Side-chain replacements in a nanobody directed at a Campylobacter BspA family protein

The target was a BspA family leucine-rich repeat surface protein from Campylobacter.

Target sequence: MYKVKNKNELMKLVHNERIPLRDIDVSLIEDFSFVFYCSTRKDFLGIERWDVSKAKDMSYMFFNCVKFNHSLLHCKTSNVIRMAHCFENCHAYEHNVASWDVQNVITMAYLFHNCKNFHHELDEWNIQRDCNTDKMFGNRGIDKLYAVKGVELK

Starting nanobody, numbered sequentially along the chain: EVQLLESGGGEVQPGGSLRLSCAASGFTLSDYVSSWYRQAPGKQREWVSVIFTTGLTNYAESVKGRFTISRDNAKNTLYLQMSSLRAEDTAVYYCAKIDRGPYGDRLYWGQGTLVTVKP

Here is the predicted structure of the unmutated complex.
């Protein structure tokens, strides 16, 4: 079990694909930006056990993780400020995140851009009026933007 | 003023090597996630390689083992060493940095350098 103290330690551990993600304790980490950016991992088994309750920045966390498809429904996201591009180009991602608390998020730009299999309604998300949602759903099913309260089509 | 200037492209035979350079000005390159992308004629731009602020690197499967990204902090320059080049590597190569903002991020691009691998 590796208890990481900062983002640099976390980045080094996740870069080593021989270390199971379940063996990494991330409970102290606030900055998850770019952690799996363009990752070539074959799977992300163990990620569902990560305690991300202190996370403030999830920007680009799974950018271009084309095969990523693990449930993140357990994640406590109330401290998250930025999640722009977090699932951009996650072609296989189909898990619901409607339970996420997004009231403090100021940007969701490109959040589900090219998420070809993501079909969930997010109408319970309390999105700040000034939150940047540019290209949040930039794929097929663009009229799904009407299912997210407070998100204007762009 | 932020600039990224790519150089080192040219014609090469299959199996050959080239080193691309990207001179950065107006910012400190090592403070940013930096990457190479490429665009073949008539195709969408695709990611090639990344170097993180930690110095860790990652590569697209199509170039892994043949290309090496690196950074010279004293020269503020990003490099892409390309070897075992193939015809499908023919493209305009761009260096990019991720320009972080509080409300969103954008890739900032150079003008590109053309690499042509003869059939």
């Amino acid at each position: 079990m590796y208890k990481v103290k900062n983002k640099n330690e976390l980045m080094k551990l996740v870069h080593n694909e021989r270390i199971p993600l379940r063996d990494i304790d991330v409970s102290l980490i606030e900055d998850f930006s770019f952690v799996f950016y363009c990752s070539t991992r074959k799977d992300f088994l163990g990620i569902e056990r990560w305690d991300v309750s202190k996370a403030k920045d999830m920007s680009y966390m799974f950018f271009n993780c084309v095969k990523f498809n693990h449930s993140l429904l357990h994640c406590k996201t109330s401290n998250v400020i930025r999640m722009a591009h977090c699932f951009e180009n996650c072609h296989a991602y189909e898990h619901n995140v409607a339970s996420w608390d997004v009231q403090n998020v100021i940007t969701m730009a490109y959040l589900f851009h090219n998420c070809k299999n993501f079909h969930h309604e997010l109408d319970e998300w309390n999105i700040q009026r000034d939150c940047n949602t540019d290209k949040m759903f930039g794929n097929r099913g663009i009229d799904k933007l009407y299912a997210v309260k407070g998100v204007e089509l762009k | 003023e932020v600039q990224l200037l790519e150089s080192g492209g040219g014609e090469v035979q299959p199996g050959g090597s080239l080193r691309l350079s990207c001179a950065a000005s107006g910012f400190t390159l090592s403070d940013y996630v930096s990457s190479w992308y490429r665009q073949a004629p008539g195709k969408q731009r695709e990611w090639v390689s990344v170097i993180f602020t930690t110095g860790l690197t990652n590569y697209a499967e199509s170039v892994k083992g043949r290309f090496t990204i690196s950074r010279d902090n004293a020269k503020n320059t990003l490099y892409l060493q390309m070897s075992s080049l193939r015809a499908e590597d023919t493209a305009v190569y761009y260096c990019a940095k991720i320009d972080r903002g509080p409300y969103g991020d954008r890739l900032y691009w150079g003008q590109g350098t053309l690499v042509t691998v003869k059939p």

All structures and changes in binding described here were computed, and none was checked by experiment.

(1) Val33Trp, in CDR1 of the starting nanobody, was predicted to weaken binding. The valine had rested against target Phe34, whereas the tryptophan variant could not be placed reliably on the target. The indole may have been too large for the space beside that ring, and the starting design was retained.

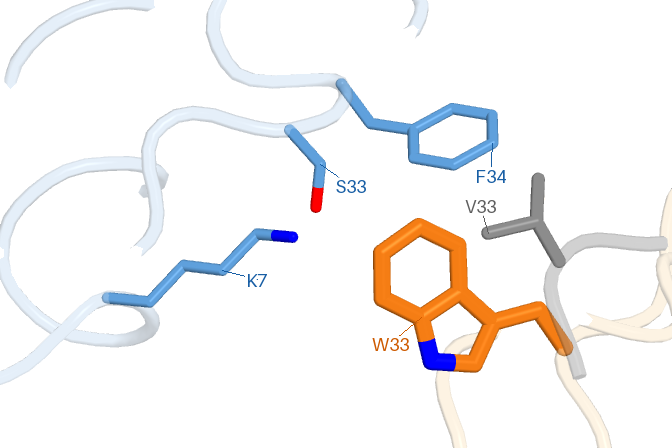
Val33Trp, with the old side chain in gray, the new one in orange, and target Lys7, Ser33 and Phe34 in blue. These views use one predicted model apiece and draw its polar contacts as dashes; only those that persist from model to model count as bonds in the text.

(2) Ile98Trp and Arg100Tyr, both in CDR3, lowered predicted affinity. Ile98 had contacted the target's aromatic patch of Phe34, Tyr37 and Tyr60, while Arg100 had lain against target Phe34 and formed a salt bridge with target Asp57. No dependable structure emerged, so crowding at the patch and loss of the charge pair were only possible explanations. Neither replacement was kept.

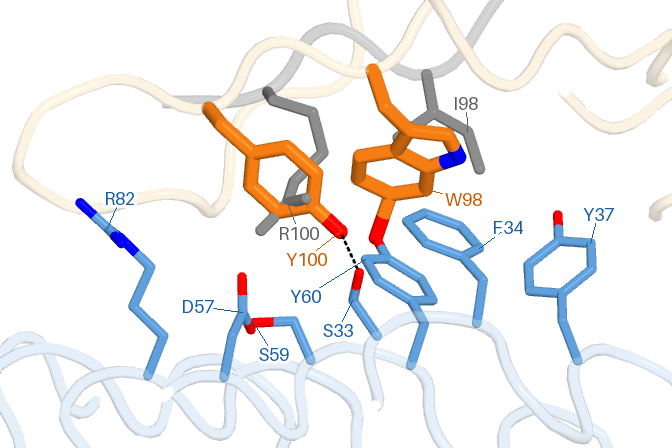
Ile98Trp and Arg100Tyr with target Phe34, Tyr37, Asp57 and Tyr60.

(3) Tyr103Met with Asp105Arg was computed to be strongly unfavorable. Tyr103 had touched target Ile106 and hydrogen-bonded through its backbone to target Thr107 and Asn132. Asp105 had met target Tyr60 and made a backbone hydrogen bond to target His85. The charge reversal may have disturbed this stretch of CDR3, but the variant's binding mode was uncertain and the effects could not be separated. Both were dropped.

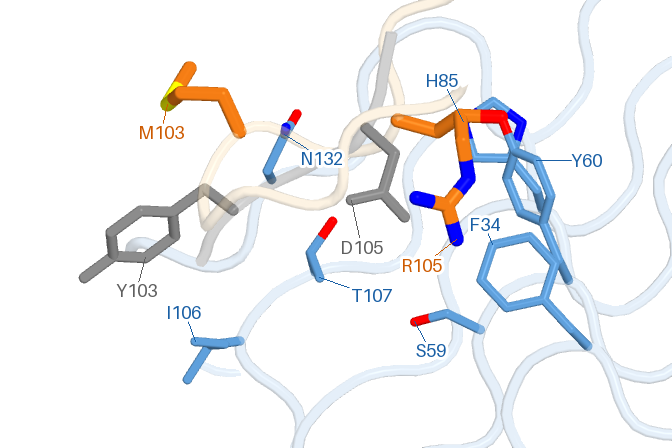
Tyr103Met and Asp105Arg with target Tyr60, His85, Ile106, Thr107 and Asn132.

(4) Phe52Asp, in CDR2, was predicted to destabilize the complex severely. The phenyl ring had lain against target Met11 and Tyr37, and no credible arrangement was found with aspartate. A short carboxylate would probably cover this nonpolar surface poorly and be costly to remove from water, so phenylalanine stayed.

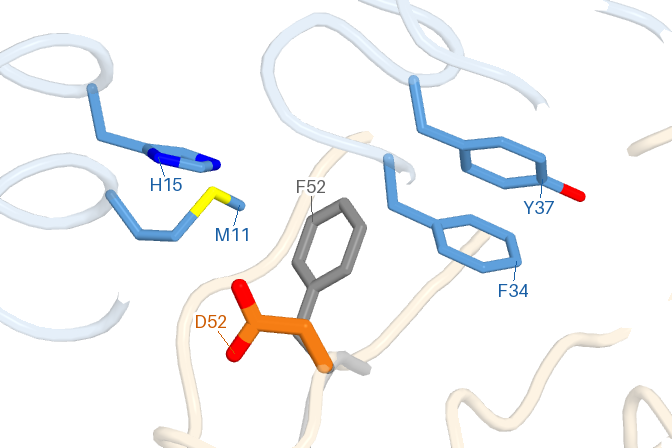
Phe52Asp with target Met11, His15, Phe34 and Tyr37.

(5) With Asn58Tyr and Arg100Trp, predicted affinity fell sharply. Asn58 had hydrogen-bonded to the backbone of target Cys38, and Arg100 had paired with target Asp57. Large aromatic groups plausibly forfeited these polar interactions, although the modelled complex was too uncertain to show it. The pair was discarded.

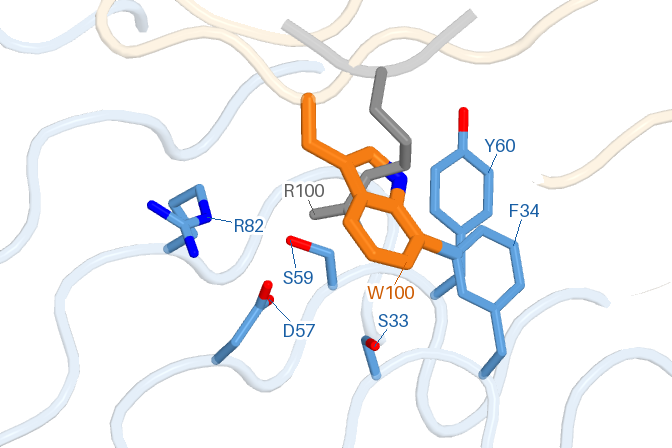
Arg100Trp with target Phe34, Asp57 and Arg82.

(6) Phe52Lys was predicted to weaken binding. The variant had no well-defined position on the target. Like aspartate, lysine put a charge where a ring had met target Met11 and Tyr37, though its longer hydrocarbon stem may explain the milder penalty. The starting nanobody remained the best design so far.

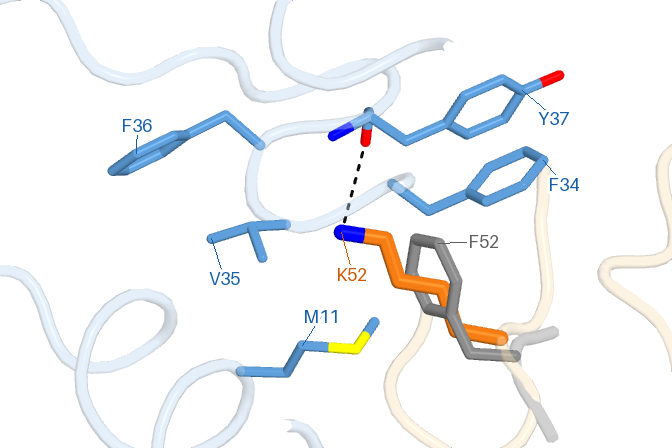
Phe52Lys with target Met11, Phe34 and Tyr37.

(7) Leu107His, in CDR3, was predicted to strengthen binding greatly. Leucine had made no persistent contact, whereas histidine settled against target Tyr60. Elsewhere, the nanobody's framework Tyr37 gained a hydrogen bond to the target's Tyr37, and nanobody Arg100 gained one to target Ser33. A flat ring appeared to suit the aromatic patch better than a branched aliphatic group. This became the best design so far.

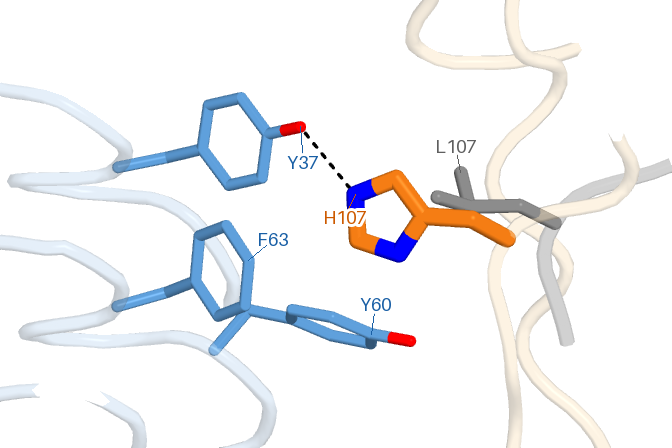
Leu107His with target Tyr37, Tyr60 and Phe63.

(8) Tyr103Arg and Arg106Tyr, added to design 7, raised predicted affinity. Arg103 preserved the backbone hydrogen bonds to target Thr107 and Asn132, leaned on target Ile106 and bonded to the backbone of target Asp130. Where Arg106 had lacked a lasting partner, tyrosine lay against target Ala109 and Tyr110 and hydrogen-bonded to target Asn132 and Asp134. Nanobody Asp105 also gained a salt bridge with target Arg82, although Arg100 lost its bond to target Ser33. Broader engagement of CDR3 probably explained the gain, and both replacements were carried forward.

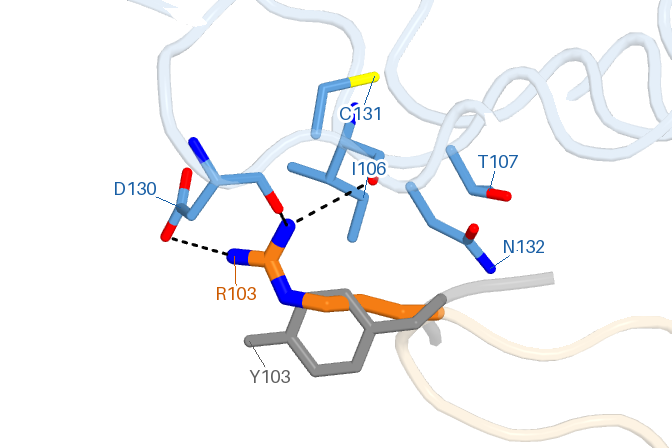
Tyr103Arg with target Ile106, Thr107, Asp130 and Asn132.

(9) Phe52Ile with Gly101Glu was computed to be highly unfavorable relative to design 8. Phe52 had spanned target Met11, Phe34 and Tyr37, but isoleucine reached only Met11. Glu101 kept the backbone hydrogen bond that glycine had made to target Arg82. Lost aromatic packing was a likely cause, though a cost from the glutamate could not be excluded. Neither was adopted.

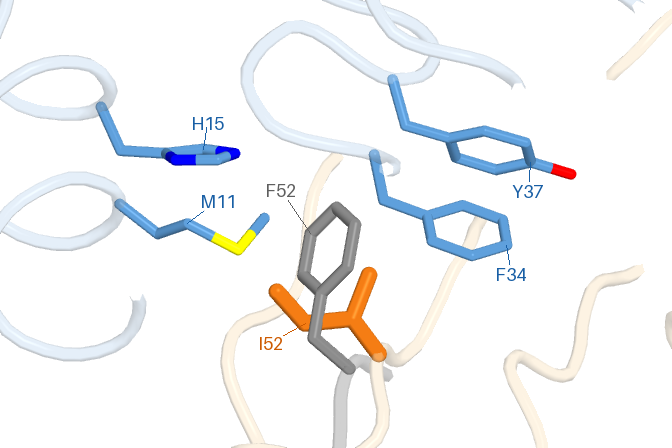
Phe52Ile with target Met11, His15, Phe34 and Tyr37.

(10) Ile98Leu and Tyr106Arg together were predicted to weaken binding markedly. Leucine retained target Phe34 and Tyr60 but lost target Tyr37, and the restored arginine gave up the contacts of Tyr106. The hydrogen bonds from nanobody Ser35 and Tyr37 to target Tyr37 also disappeared. Either replacement could have loosened the interface, and design 8 was retained.

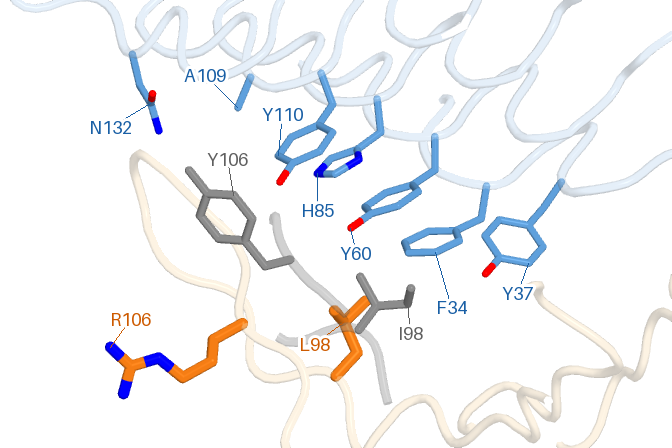
Ile98Leu and Tyr106Arg with target Phe34, Tyr37, Tyr60, Ala109 and Tyr110.

(11) Ile98Val with His107Phe left predicted affinity essentially unchanged. Valine no longer reached target Tyr37, and phenylalanine lost the histidine's hydrogen bond to that residue while still contacting target Tyr60 and Phe63. Nanobody Asp105 gained contacts with target Thr107 and Ala109, perhaps offsetting these losses. A smaller branched residue and a different ring thus seemed tolerable together, but they were not carried forward.

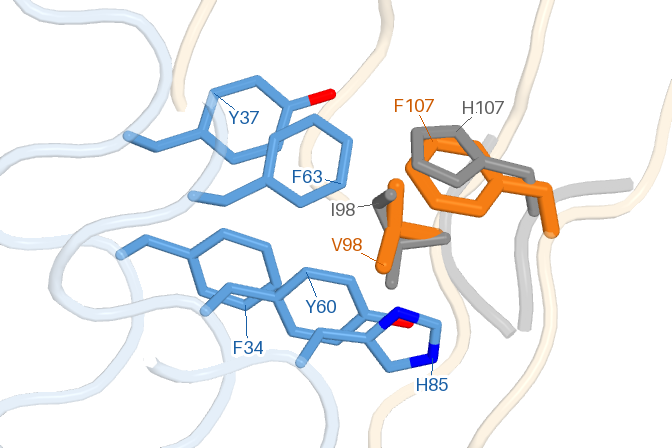
Ile98Val and His107Phe with target Phe34, Tyr37, Tyr60 and Phe63.

(12) Phe52Met was predicted to destabilize the complex substantially. Methionine touched target Met11, Phe34 and Tyr37, just as phenylalanine had. However, nanobody Ser35 and Tyr37 lost their hydrogen bonds to target Tyr37, and nanobody Asp105 lost its salt bridge with target Arg82. The rigid ring may have held the wider interface in register in a way that a flexible chain could not. Phe52 was kept.

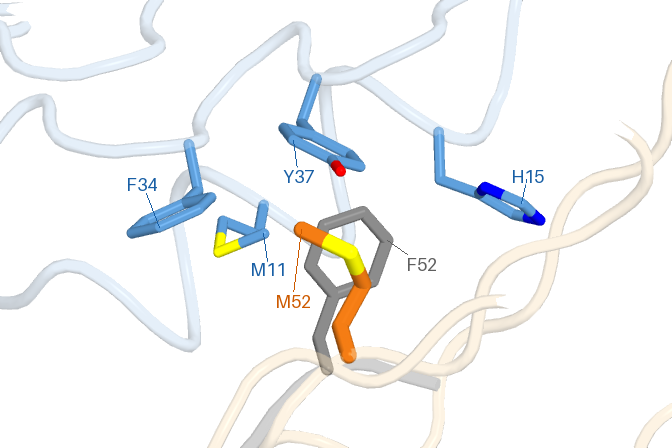
Phe52Met with target Met11, His15, Phe34 and Tyr37.

(13) When Phe52Met was combined with Pro102Glu, predicted affinity fell far below that of design 8. Methionine preserved the ring's partners, and glutamate kept the proline's backbone hydrogen bond to target Arg82. Elsewhere, nanobody Ser35 lost its bond to target Tyr37, and nanobody Asp105 lost its backbone bond to target Tyr60 and its contact with target Ala84. Glutamate evidently did not rescue the methionine, and both were set aside.

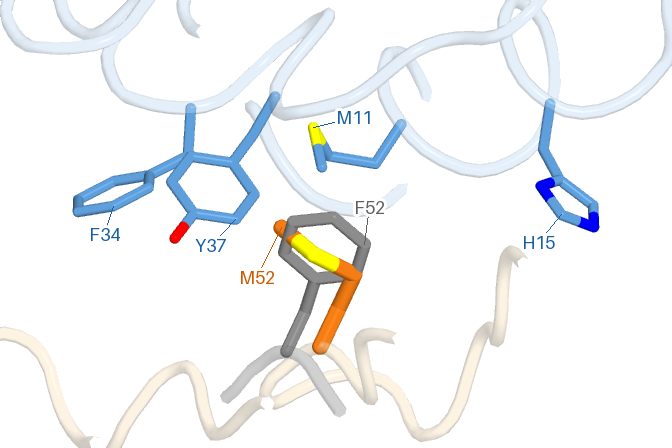
Phe52Met beside target Met11, His15, Phe34 and Tyr37.

(14) Ile98Gly and Arg103Val were computed to be unfavorable. Glycine only grazed target Phe34, where isoleucine had spanned the aromatic patch. Of the arginine's interactions, valine kept just the backbone hydrogen bond to target Asn132, and the salt bridge between nanobody Asp105 and target Arg82 was lost as well. Both shortened side chains may have contributed, and neither was retained.

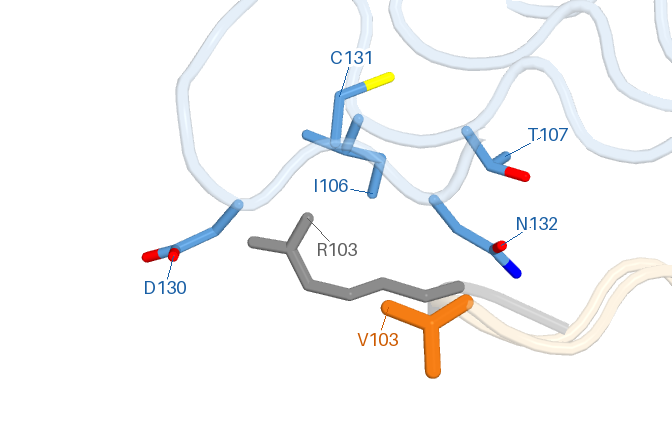
Arg103Val with target Ile106, Thr107, Asp130 and Asn132.

(15) Asn58Asp lowered predicted affinity. In design 8 the asparagine only brushed target His15, Cys38, Ser39 and Thr40. Aspartate rested against target His15, while nanobody Leu56 lost contact with target Lys12. These small shifts did not clearly explain the outcome, and asparagine stayed.

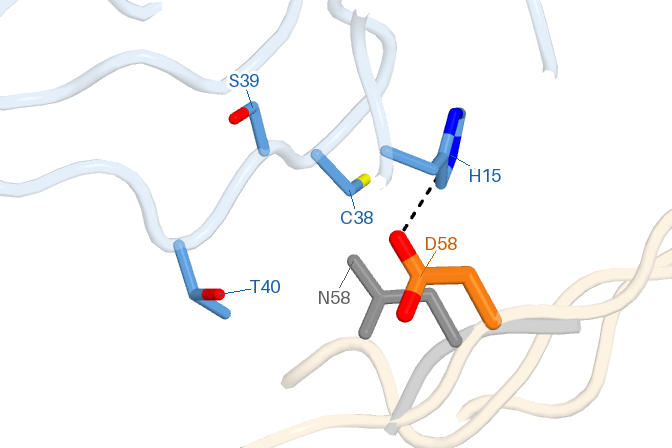
Asn58Asp with target His15, Cys38, Ser39 and Thr40.

(16) Phe52Ile with Arg103Ala was predicted to weaken binding greatly. The pair removed both the ring that met target Met11, Phe34 and Tyr37 and the long side chain that reached target Ile106 and Asp130. No trustworthy complex was obtained, but the result was consistent with every earlier loss of Phe52. Design 8 remained the best design so far.

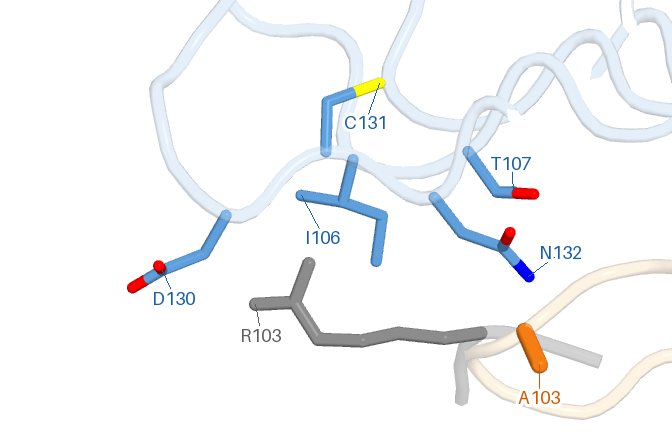
Arg103Ala with target Ile106, Thr107, Asp130 and Asn132.

(17) Tyr106Ile was computed to be strongly unfavorable. Isoleucine found no stable partner in place of the tyrosine's contacts with target Ala109, Tyr110, Asn132 and Asp134. In addition, nanobody Phe52 lost contact with target Phe34, and nanobody His107 lost its hydrogen bond to target Tyr37. A β-branched residue may have constrained the loop while offering nothing in return, and it was not kept.

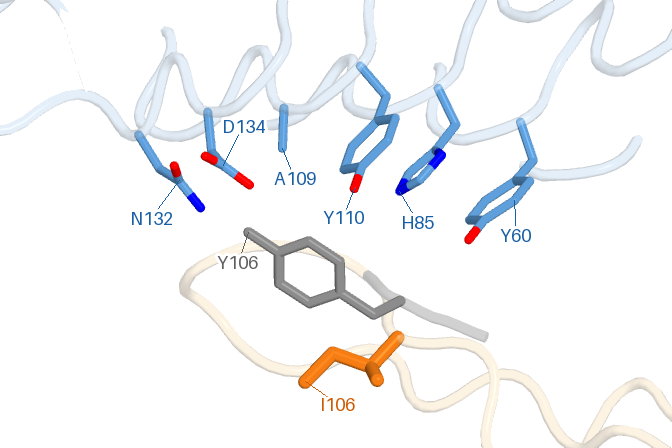
Tyr106Ile with target Ala109, Tyr110, Asn132 and Asp134.

(18) Tyr106Gly was predicted to stabilize the complex relative to design 8. The tyrosine's contacts vanished, but the backbones of nanobody Gly106 and Asp99 now hydrogen-bonded to target Tyr60. Nanobody Arg100 gained a salt bridge with target Asp31 and a hydrogen bond to target Ser33, while nanobody Asp105 lost its backbone bonds to target Tyr60 and His85. Glycine's conformational freedom probably let CDR3 settle in a way that isoleucine and arginine did not allow. The replacement was kept.

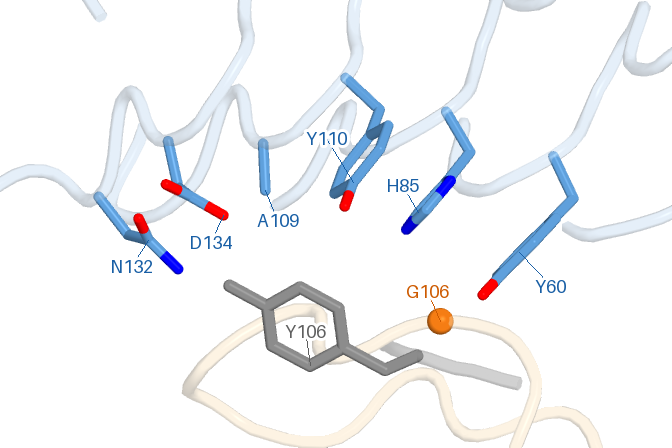
Tyr106Gly with target Tyr60, His85, Ala109 and Tyr110.

Design 18 was the best overall. It differed from the starting nanobody by Tyr103Arg, Arg106Gly and Leu107His, its predicted affinity was far higher, and its interface was modelled with confidence.

Final sequence: EVQLLESGGGEVQPGGSLRLSCAASGFTLSDYVSSWYRQAPGKQREWVSVIFTTGLTNYAESVKGRFTISRDNAKNTLYLQMSSLRAEDTAVYYCAKIDRGPRGDGHYWGQGTLVTVKP

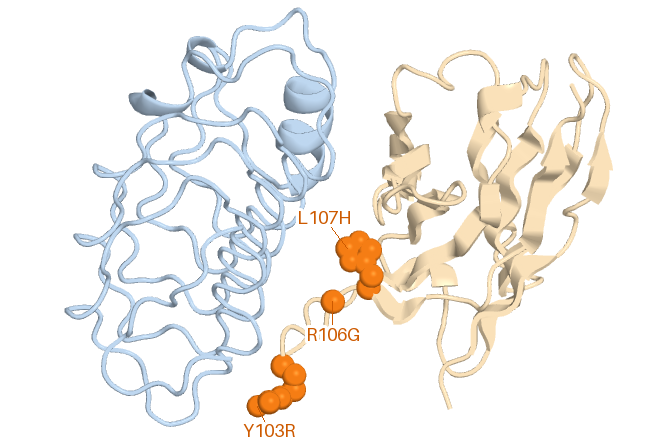
The whole final complex, with the target in pale blue, the nanobody in pale orange and the side chains that differ from the start as orange spheres.

Taken together, the predictions favored a binder that covered the target's aromatic patch of Phe34, Tyr37, Tyr60 and Phe63, along with nearby Met11. On the nanobody, this called for phenylalanine at position 52, a β-branched aliphatic residue at 98 and a ring at 107. Isoleucine and histidine served at the latter positions, with valine and phenylalanine comparable as a pair. Hydrogen bonds from nanobody Ser35, Tyr37 and His107 to target Tyr37 supplemented this core.

Around the core, the predictions favored nanobody Arg100 facing target Asp31 and Asp57, and a CDR3 backbone able to hydrogen-bond to target Tyr60, His85 and Asn132. Nanobody position 106 did best with flexible glycine, followed by a tyrosine that made contacts of its own. Arginine at 103 was retained, although its contribution was never isolated. The predictions argued against charged or aliphatic residues at 52, tryptophan at 33, aspartate at 58 and isoleucine at 106. Less certainly, because the evidence came from paired replacements, they also disfavored bulky aromatic residues at 98 and 100.